# Shaping a minibinder against an aphid DUF4806 protein

The starting design is a minibinder of 64 residues that lays two helices against a DUF4806 domain-containing protein from Aphidinae. All structures here are models, so every effect on binding is a prediction rather than a measurement.

Target sequence: MNRTMCNIKYDIMSLSDKIDNLINKSEKTGLGFGEMLTDEDTFQKEIFNILPIENEEDLLLFESKLSNQEFRKKITLELKRNAKSSLPSTVRSIMRFLFKDKLLNIFSYKGQKGKKVFYTLTICSVIFDSIKLMKKFNKFDTIEVEGPLKIFISGAKFRDVPKTKTVQSMND

Starting design: MLNVDDIILTQEEEDIAEDQVYELYKQLKKENGGISDEEEEIIIEKYFKIYMKYFYFYYEALNQ

The two are predicted to dock like this:
């Protein structure tokens, strides 16, 4: 586990250094190649730093970024990489990529009393758009995709459980 | 042993539970078009509690 995490981090740093070198060379030789690498490198750095979203303040910032149609398109295509063998597992993969459970725990899909509404978020529409681009799942309608979303959001409180809690020992 | 409320599932166990909740959810939608979104959420949470109890008894049996 820790060795795997360290290897991934070093690979990302090494790739970033190589991209910086290519940008420097491209600035001296031509415009088109450097601009393509700079745009992709900027996006990958940005999402690495901000995902998964951990709190409501960061969610609101992310939502404001989605008003930019180019950013929205890039996120939609990035989420497509989460395709799995089934629709429920695909939705779970997307949701884990985007959100921490502690954030999801304040939401319900259509808003039960006291919780924030998820389905009206722009990122929710992006999730649907991404699934629509997946050939395996493009025939599922909105109701069929909503099911796994509702279940994953409702599940957050069961996944986000304090490890030291025991019922019999708490009411001393 | 373990309290039902304190069971910590692995991601694989979470996926199994959520796959099962999804199958029950599909049956709910097929059989009942008249429940509110709030009733639906309560039923989904009930399904989760059933599977948390299932894993509790499964772990209890492994400790036999």

Residues numbered above 64 belong to the target, and all mutations are in the binder. On the first helix, Glu14, Asp15, Glu18 and Asp19 form salt bridges with a cluster of target arginines: Arg92, Arg96 and Arg159. Val21, Tyr22 and Tyr25 gather around Ile151. On the second helix, Phe48 lies across Ile151, Ser154, Gly155 and Phe158, while Glu40 and Glu45 pair with Lys150 and Lys157.

Each new design is made from the working design, the best so far, and compared with it.

## The arginine cluster and the central helix

What does Q11E/E14D/E40K/F48L do to the starting design?

The modelled interaction gets much weaker. Glu11 gains a salt bridge to Arg96, but the shorter Asp14 loses one. Lys40 puts a positive charge where glutamate paired with Lys150, and no longer holds any steady contact. Leu48 keeps Ser154 and Phe158 but misses Ile151 and Gly155, which the broad phenyl ring covered. Any of these losses could contribute, and the mutations are dropped.

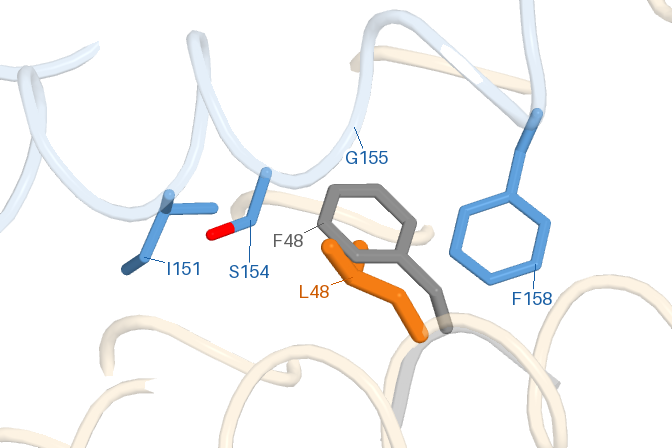
F48L beside target Ile151, Ser154, Gly155 and Phe158, with the old side chain gray, the new one orange and target residues blue. Dashes in these pictures mark polar contacts in a single prediction; the text goes by what most predictions agree on, which may be fewer bonds.

How does Q11K/Y22E/E40N/M52Y fare?

It brings a large predicted loss, and the binder has no reliable placement, so only the old contacts offer clues. Tyr22 covered the nonpolar Pro88, Pro148 and Ile151, a surface that probably suits glutamate poorly. Lys11 brings like charge to a position next to Arg96, and Asn40 cannot form a salt bridge with Lys150. Met52 only grazed Phe158. The starting design stays.

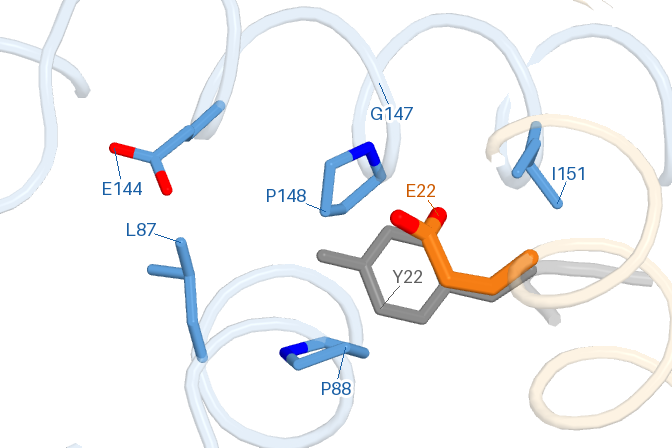
Y22E with target Pro88, Gly147, Pro148 and Ile151.

What happens with Q11M/E18R?

The pair is predicted to diminish binding sharply, again without a trustworthy model of the complex. Gln11 rested against Arg96, and Glu18 formed salt bridges with both Arg92 and Arg159. An arginine between those two would probably be repelled, although a role for Met11 cannot be excluded. Neither mutation is kept.

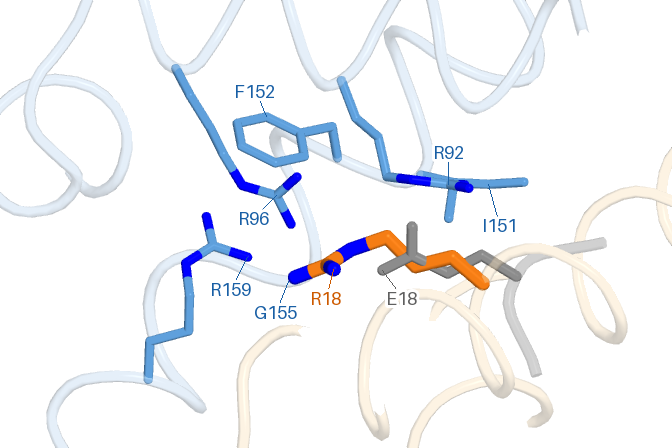
E18R with target Arg92, Arg96, Ile151 and Arg159.

And E14P/E45N?

A large predicted loss follows. The binder shifts, and each mutation removes a salt bridge. Pro14 still touches Arg159 but cannot pair with Arg96, and proline tends to disturb a helix. Asn45 exchanges the bridge to Lys157 for a hydrogen bond with Ser154, apparently too little compensation. Both are discarded.

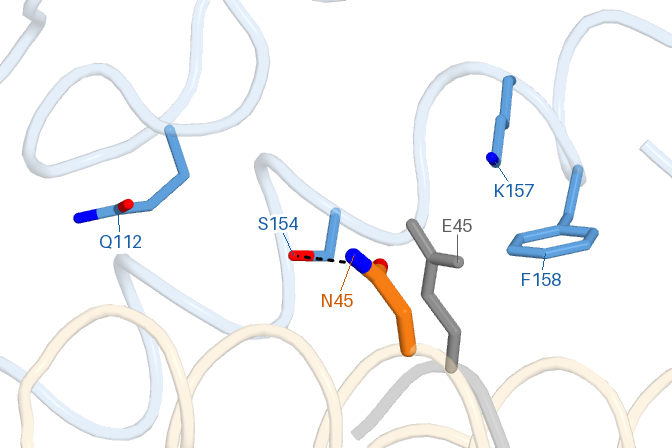
E45N with target Ser154, Lys157 and Phe158.

Where does Q11P/E18R/D37E/M52F lead?

To a far weaker modelled interaction, with no dependable binding position. Arg18 again replaces an acid that bridged two arginines, which adds to the suspicion of charge repulsion. Pro11 may also distort the first helix. The effects of changing Asp37, against Lys110, and Met52, near Phe158, cannot be read. The starting design remains the working design.

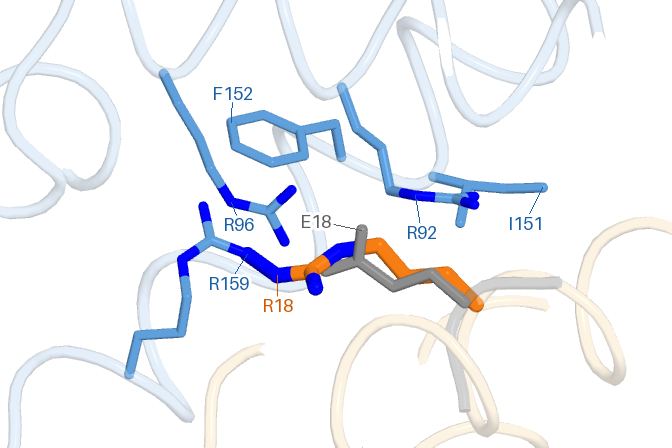
E18R with target Arg92, Ile151, Phe152 and Arg159.

## Around Ile151 and the Gln112 loop

What comes of V21I/E41N?

The modelled interaction gets stronger. Ile21 sits against Ile151 as valine did, with an extra carbon that may improve the fit. Glu41 simply leaned on Gln112, whereas the amide of Asn41 hydrogen-bonds to it and to the backbone of Gly111. Elsewhere, Glu45 picks up Phe158 and Glu18 loses its bridge to Arg92. Either mutation could be responsible, and both enter the working design.

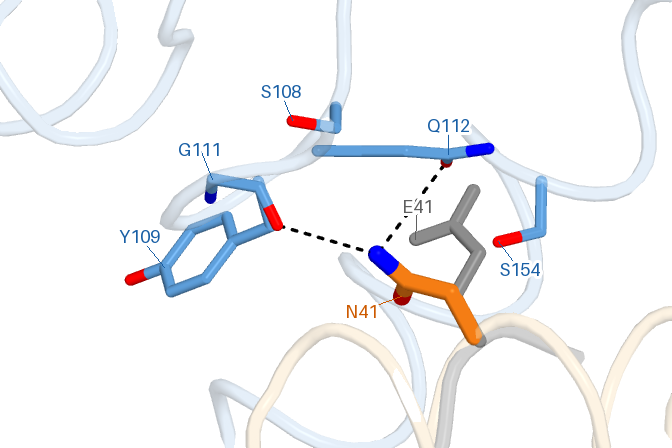
E41N with target Gly111, Gln112 and Ser154.

What is the effect of M1S/E18M/M52I/K53M?

This set is predicted to boost binding. Met18 gives up the salt bridge to Arg159 but stays against Arg92 and Ile151 and adds Phe152, suggesting that a flexible nonpolar chain suits this partly oily spot. Ile52 rests on Phe158, which methionine hardly reached. Positions 1 and 53 have no steady contact before or after.

The binder also shifts: Glu14 switches its salt bridge from Arg96 to Arg159, and the Asp6 backbone hydrogen-bonds to Thr164. The credit cannot be divided, and all four mutations join the working design.

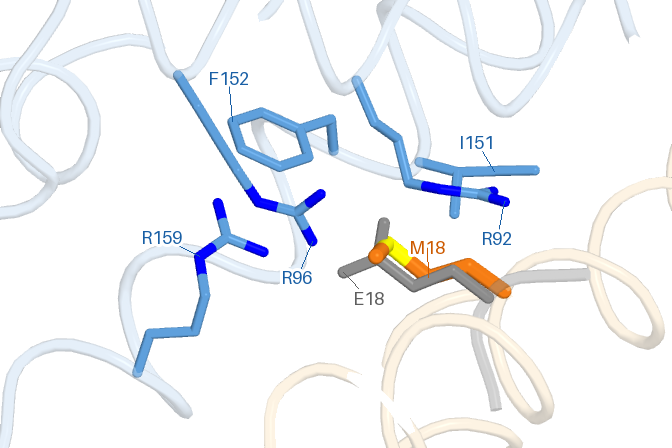
E18M with target Arg92, Ile151, Phe152 and Arg159.

## The charged rim

How does Q11E/E40I compare with the new working design?

It gives a predicted loss. Glu11 touches Arg96 as glutamine did, this time without a salt bridge. Ile40 lies against Lys150 but cannot pair with its charge, a plausible cost. Met18 also loses Phe152, and Tyr25 no longer rests on Lys150. New contacts near the binder's N-terminus evidently do not make up for this, and the pair is dropped.

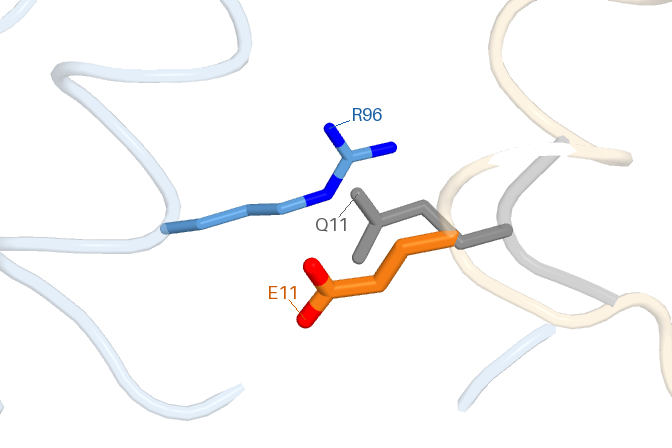
Q11E with target Arg96.

What about E38D/E45D?

Predicted binding is about the same. Both acids become one carbon shorter, so Asp38 scarcely reaches Gln112 and Asp45 leaves Phe158. Asp45 does keep the salt bridge to Lys157, which suggests that charge matters more than length here. The working design is unchanged.

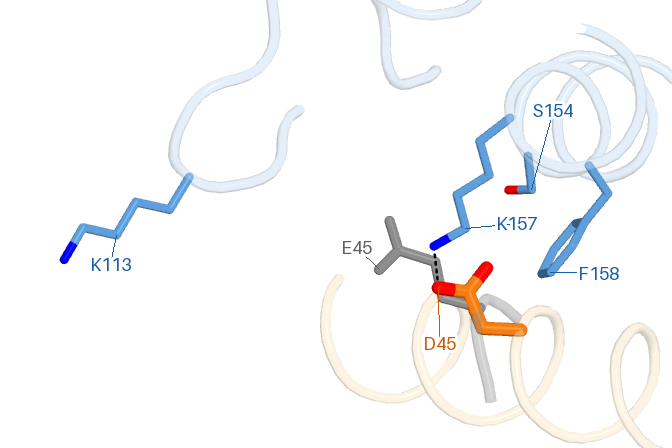
E45D with target Ser154, Lys157 and Phe158.

## The aromatic side chains

What does N3Y/Y22W do?

The modelled interaction holds roughly level. Position 3 has no steady contact with either side chain. Trp22 covers Pro88, Gly147, Pro148 and Ile151 as tyrosine did, and extends to Ile143 and Glu144, but lacks the hydrogen bond that Tyr22 now makes to the Glu144 backbone. The larger ring seems to fit without net benefit, and neither mutation is adopted.

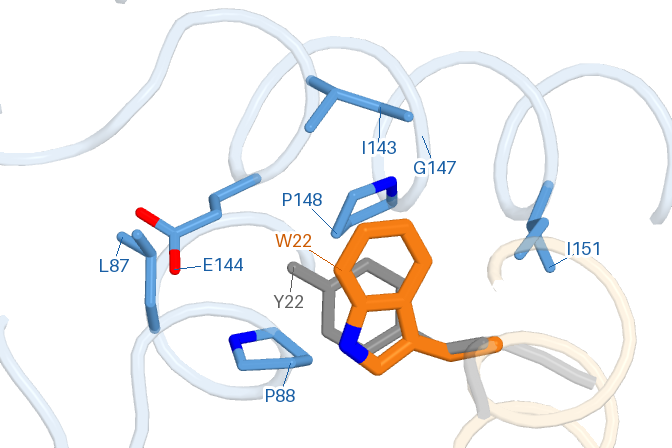
Y22W with target Pro88, Ile143, Glu144, Gly147, Pro148 and Ile151.

How does E14A/Y25F turn out?

It is predicted to diminish binding greatly. Ala14 still touches Arg159 but has no charge for a salt bridge. Phe25, lacking tyrosine's hydroxyl, loses the hydrogen bond to Lys150 and moves from Gly147 and Lys150 onto Ile151. The binder shifts, and Phe48 loses Ser154. Two small polar groups thus appear to matter, though their shares are unknown. The design is set aside.

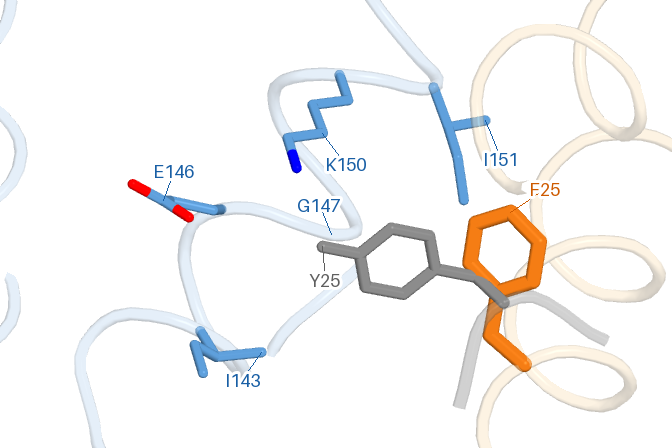
Y25F with target Gly147, Lys150 and Ile151.

What follows from E38K/F48H?

There is little predicted change. Lys38 lets go of Gln112, so that contact looks dispensable. His48 covers the same residues as phenylalanine and adds hydrogen bonds to Ser154 and the backbones of Ile151 and Gly155. Leucine covered less of this surface, so a flat ring may be what counts. The working design keeps Glu38 and Phe48.

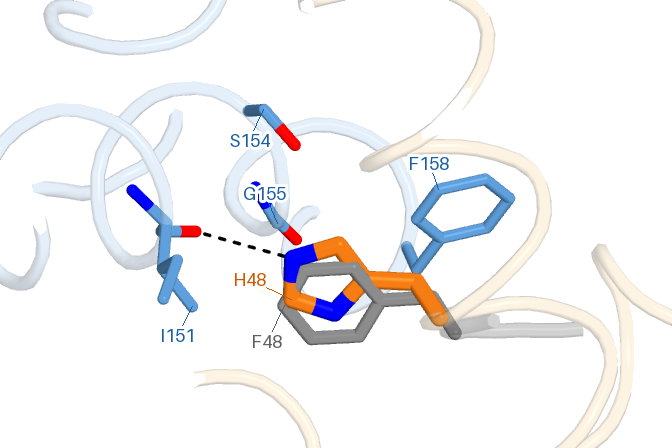
F48H with target Ile151, Ser154, Gly155 and Phe158.

And I7E/Y25H/E45M/Y56Q?

The modelled interaction gets far weaker. In a shifted complex, His25 only brushes its neighbours and makes no hydrogen bond to Lys150. Met45 lies along Ser154, Lys157 and Phe158 but forfeits the salt bridge. Both changes echo earlier losses at these positions, making them likelier causes than Glu7 or Gln56, which replace residues that were hardly in contact. None is retained.

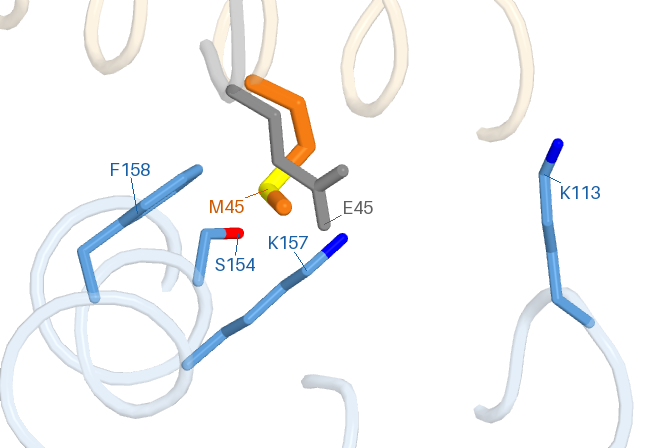
E45M with target Ser154, Lys157 and Phe158.

## The binder's N-terminal loop and the nonpolar core

What happens with D6L/I8V/Y22L/D37E?

The result is neither a clear predicted gain nor a loss. Leu6 lacks the backbone hydrogen bond to Thr164, and Val8 keeps Val161 but loses Lys163. Leu22 covers the same nonpolar patch as tyrosine without bonding to Glu144, so this site seems to need nonpolar bulk more than a ring. Glu37 preserves the Lys110 contact and the Lys150 salt bridge that Asp37 makes in the working design. Nothing is carried forward.

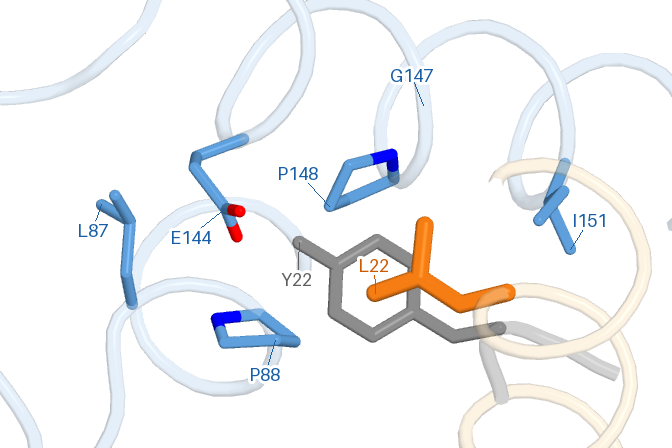
Y22L with target Pro88, Gly147, Pro148 and Ile151.

How does D5Q/I8F/M18Q/F48S fare?

The set is predicted to diminish binding. Little Ser48 retains only Phe158 from the surface the ring covered, and Phe8 loses Val161 and Lys163. Gln18 touches the same residues as methionine, so the contacts reveal no cost there, while position 5 stays marginal. Lost packing is the likeliest explanation, and the working design stands.

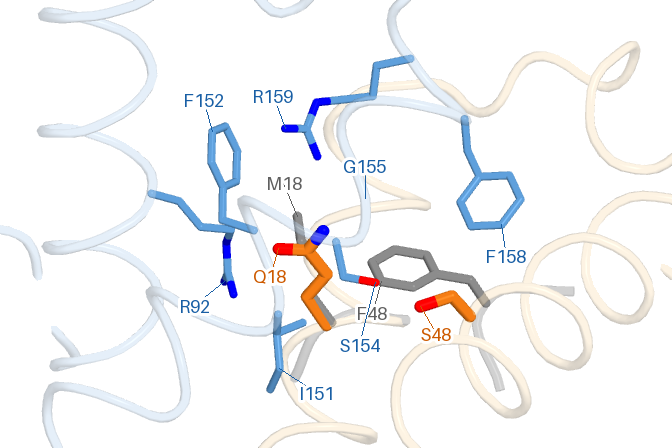
M18Q and F48S with target Arg92, Ile151, Phe152, Ser154, Gly155 and Phe158.

What is the result of M18L/D19E/F48I/F55P?

The predicted loss is large. The binder shifts, and Leu18 keeps Arg92 but loses Ile151 and Phe152. Ile48, like leucine there earlier, misses Ile151 and Gly155. Pro55 removes a faint contact with Val167 and may disrupt the second helix. Glu19 keeps the Arg92 salt bridge and adds a hydrogen bond to Ser86 and contact with Pro88, apparently not enough to compensate. These mutations are dropped.

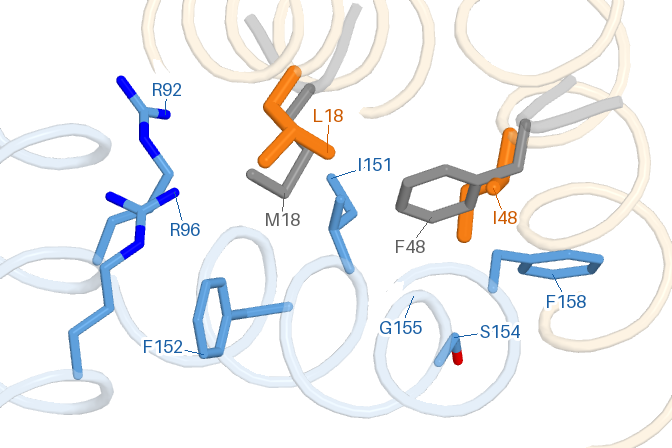
F48I and M18L with target Arg92, Ile151, Phe152, Ser154, Gly155 and Phe158.

## The whole interface

The best design combines V21I/E41N with M1S/E18M/M52I/K53M. Its modelled interaction is far stronger than that of the starting design, and the interface is predicted with confidence. In this model, Asn41 hydrogen-bonds to Ser154 instead of the Gln112 loop.

Final design: SLNVDDIILTQEEEDIAMDQIYELYKQLKKENGGISDEEENIIIEKYFKIYIMYFYFYYEALNQ

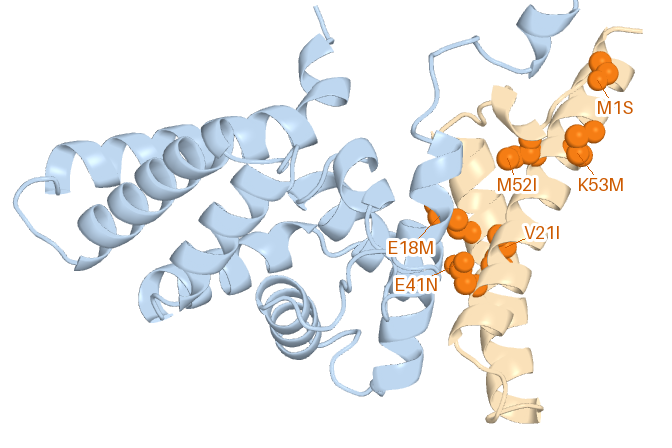
The final complex, with the target pale blue, the binder pale orange and side chains that differ from the start as orange spheres.

Since mutations always came in groups, preferences at single positions are inferences. The predictions favor close nonpolar cover of the target's helix from Ile151 to Phe158: methionine at binder position 18, isoleucine at 21 and 52, and a flat ring, phenylalanine or histidine, at 48. Position 22 accepts tyrosine, tryptophan or leucine over Pro88 and Pro148.

Around this core, they favor partners for the target's positive charges: Glu14, Asp15 and Asp19 at the arginines, acids at 37 and 40 for Lys150, and either acid at 45 for Lys157. They also favor Tyr25, with its hydrogen bond to Lys150, and a neutral amide at 41. Positions 3, 6 and 38 look more forgiving.

The changes to avoid, on these predictions, are arginine at 18, glutamate at 22, small or branched aliphatic side chains at 48, proline within the helices, replacing Glu14 or Tyr25, and removing the negative charge at 40 or 45.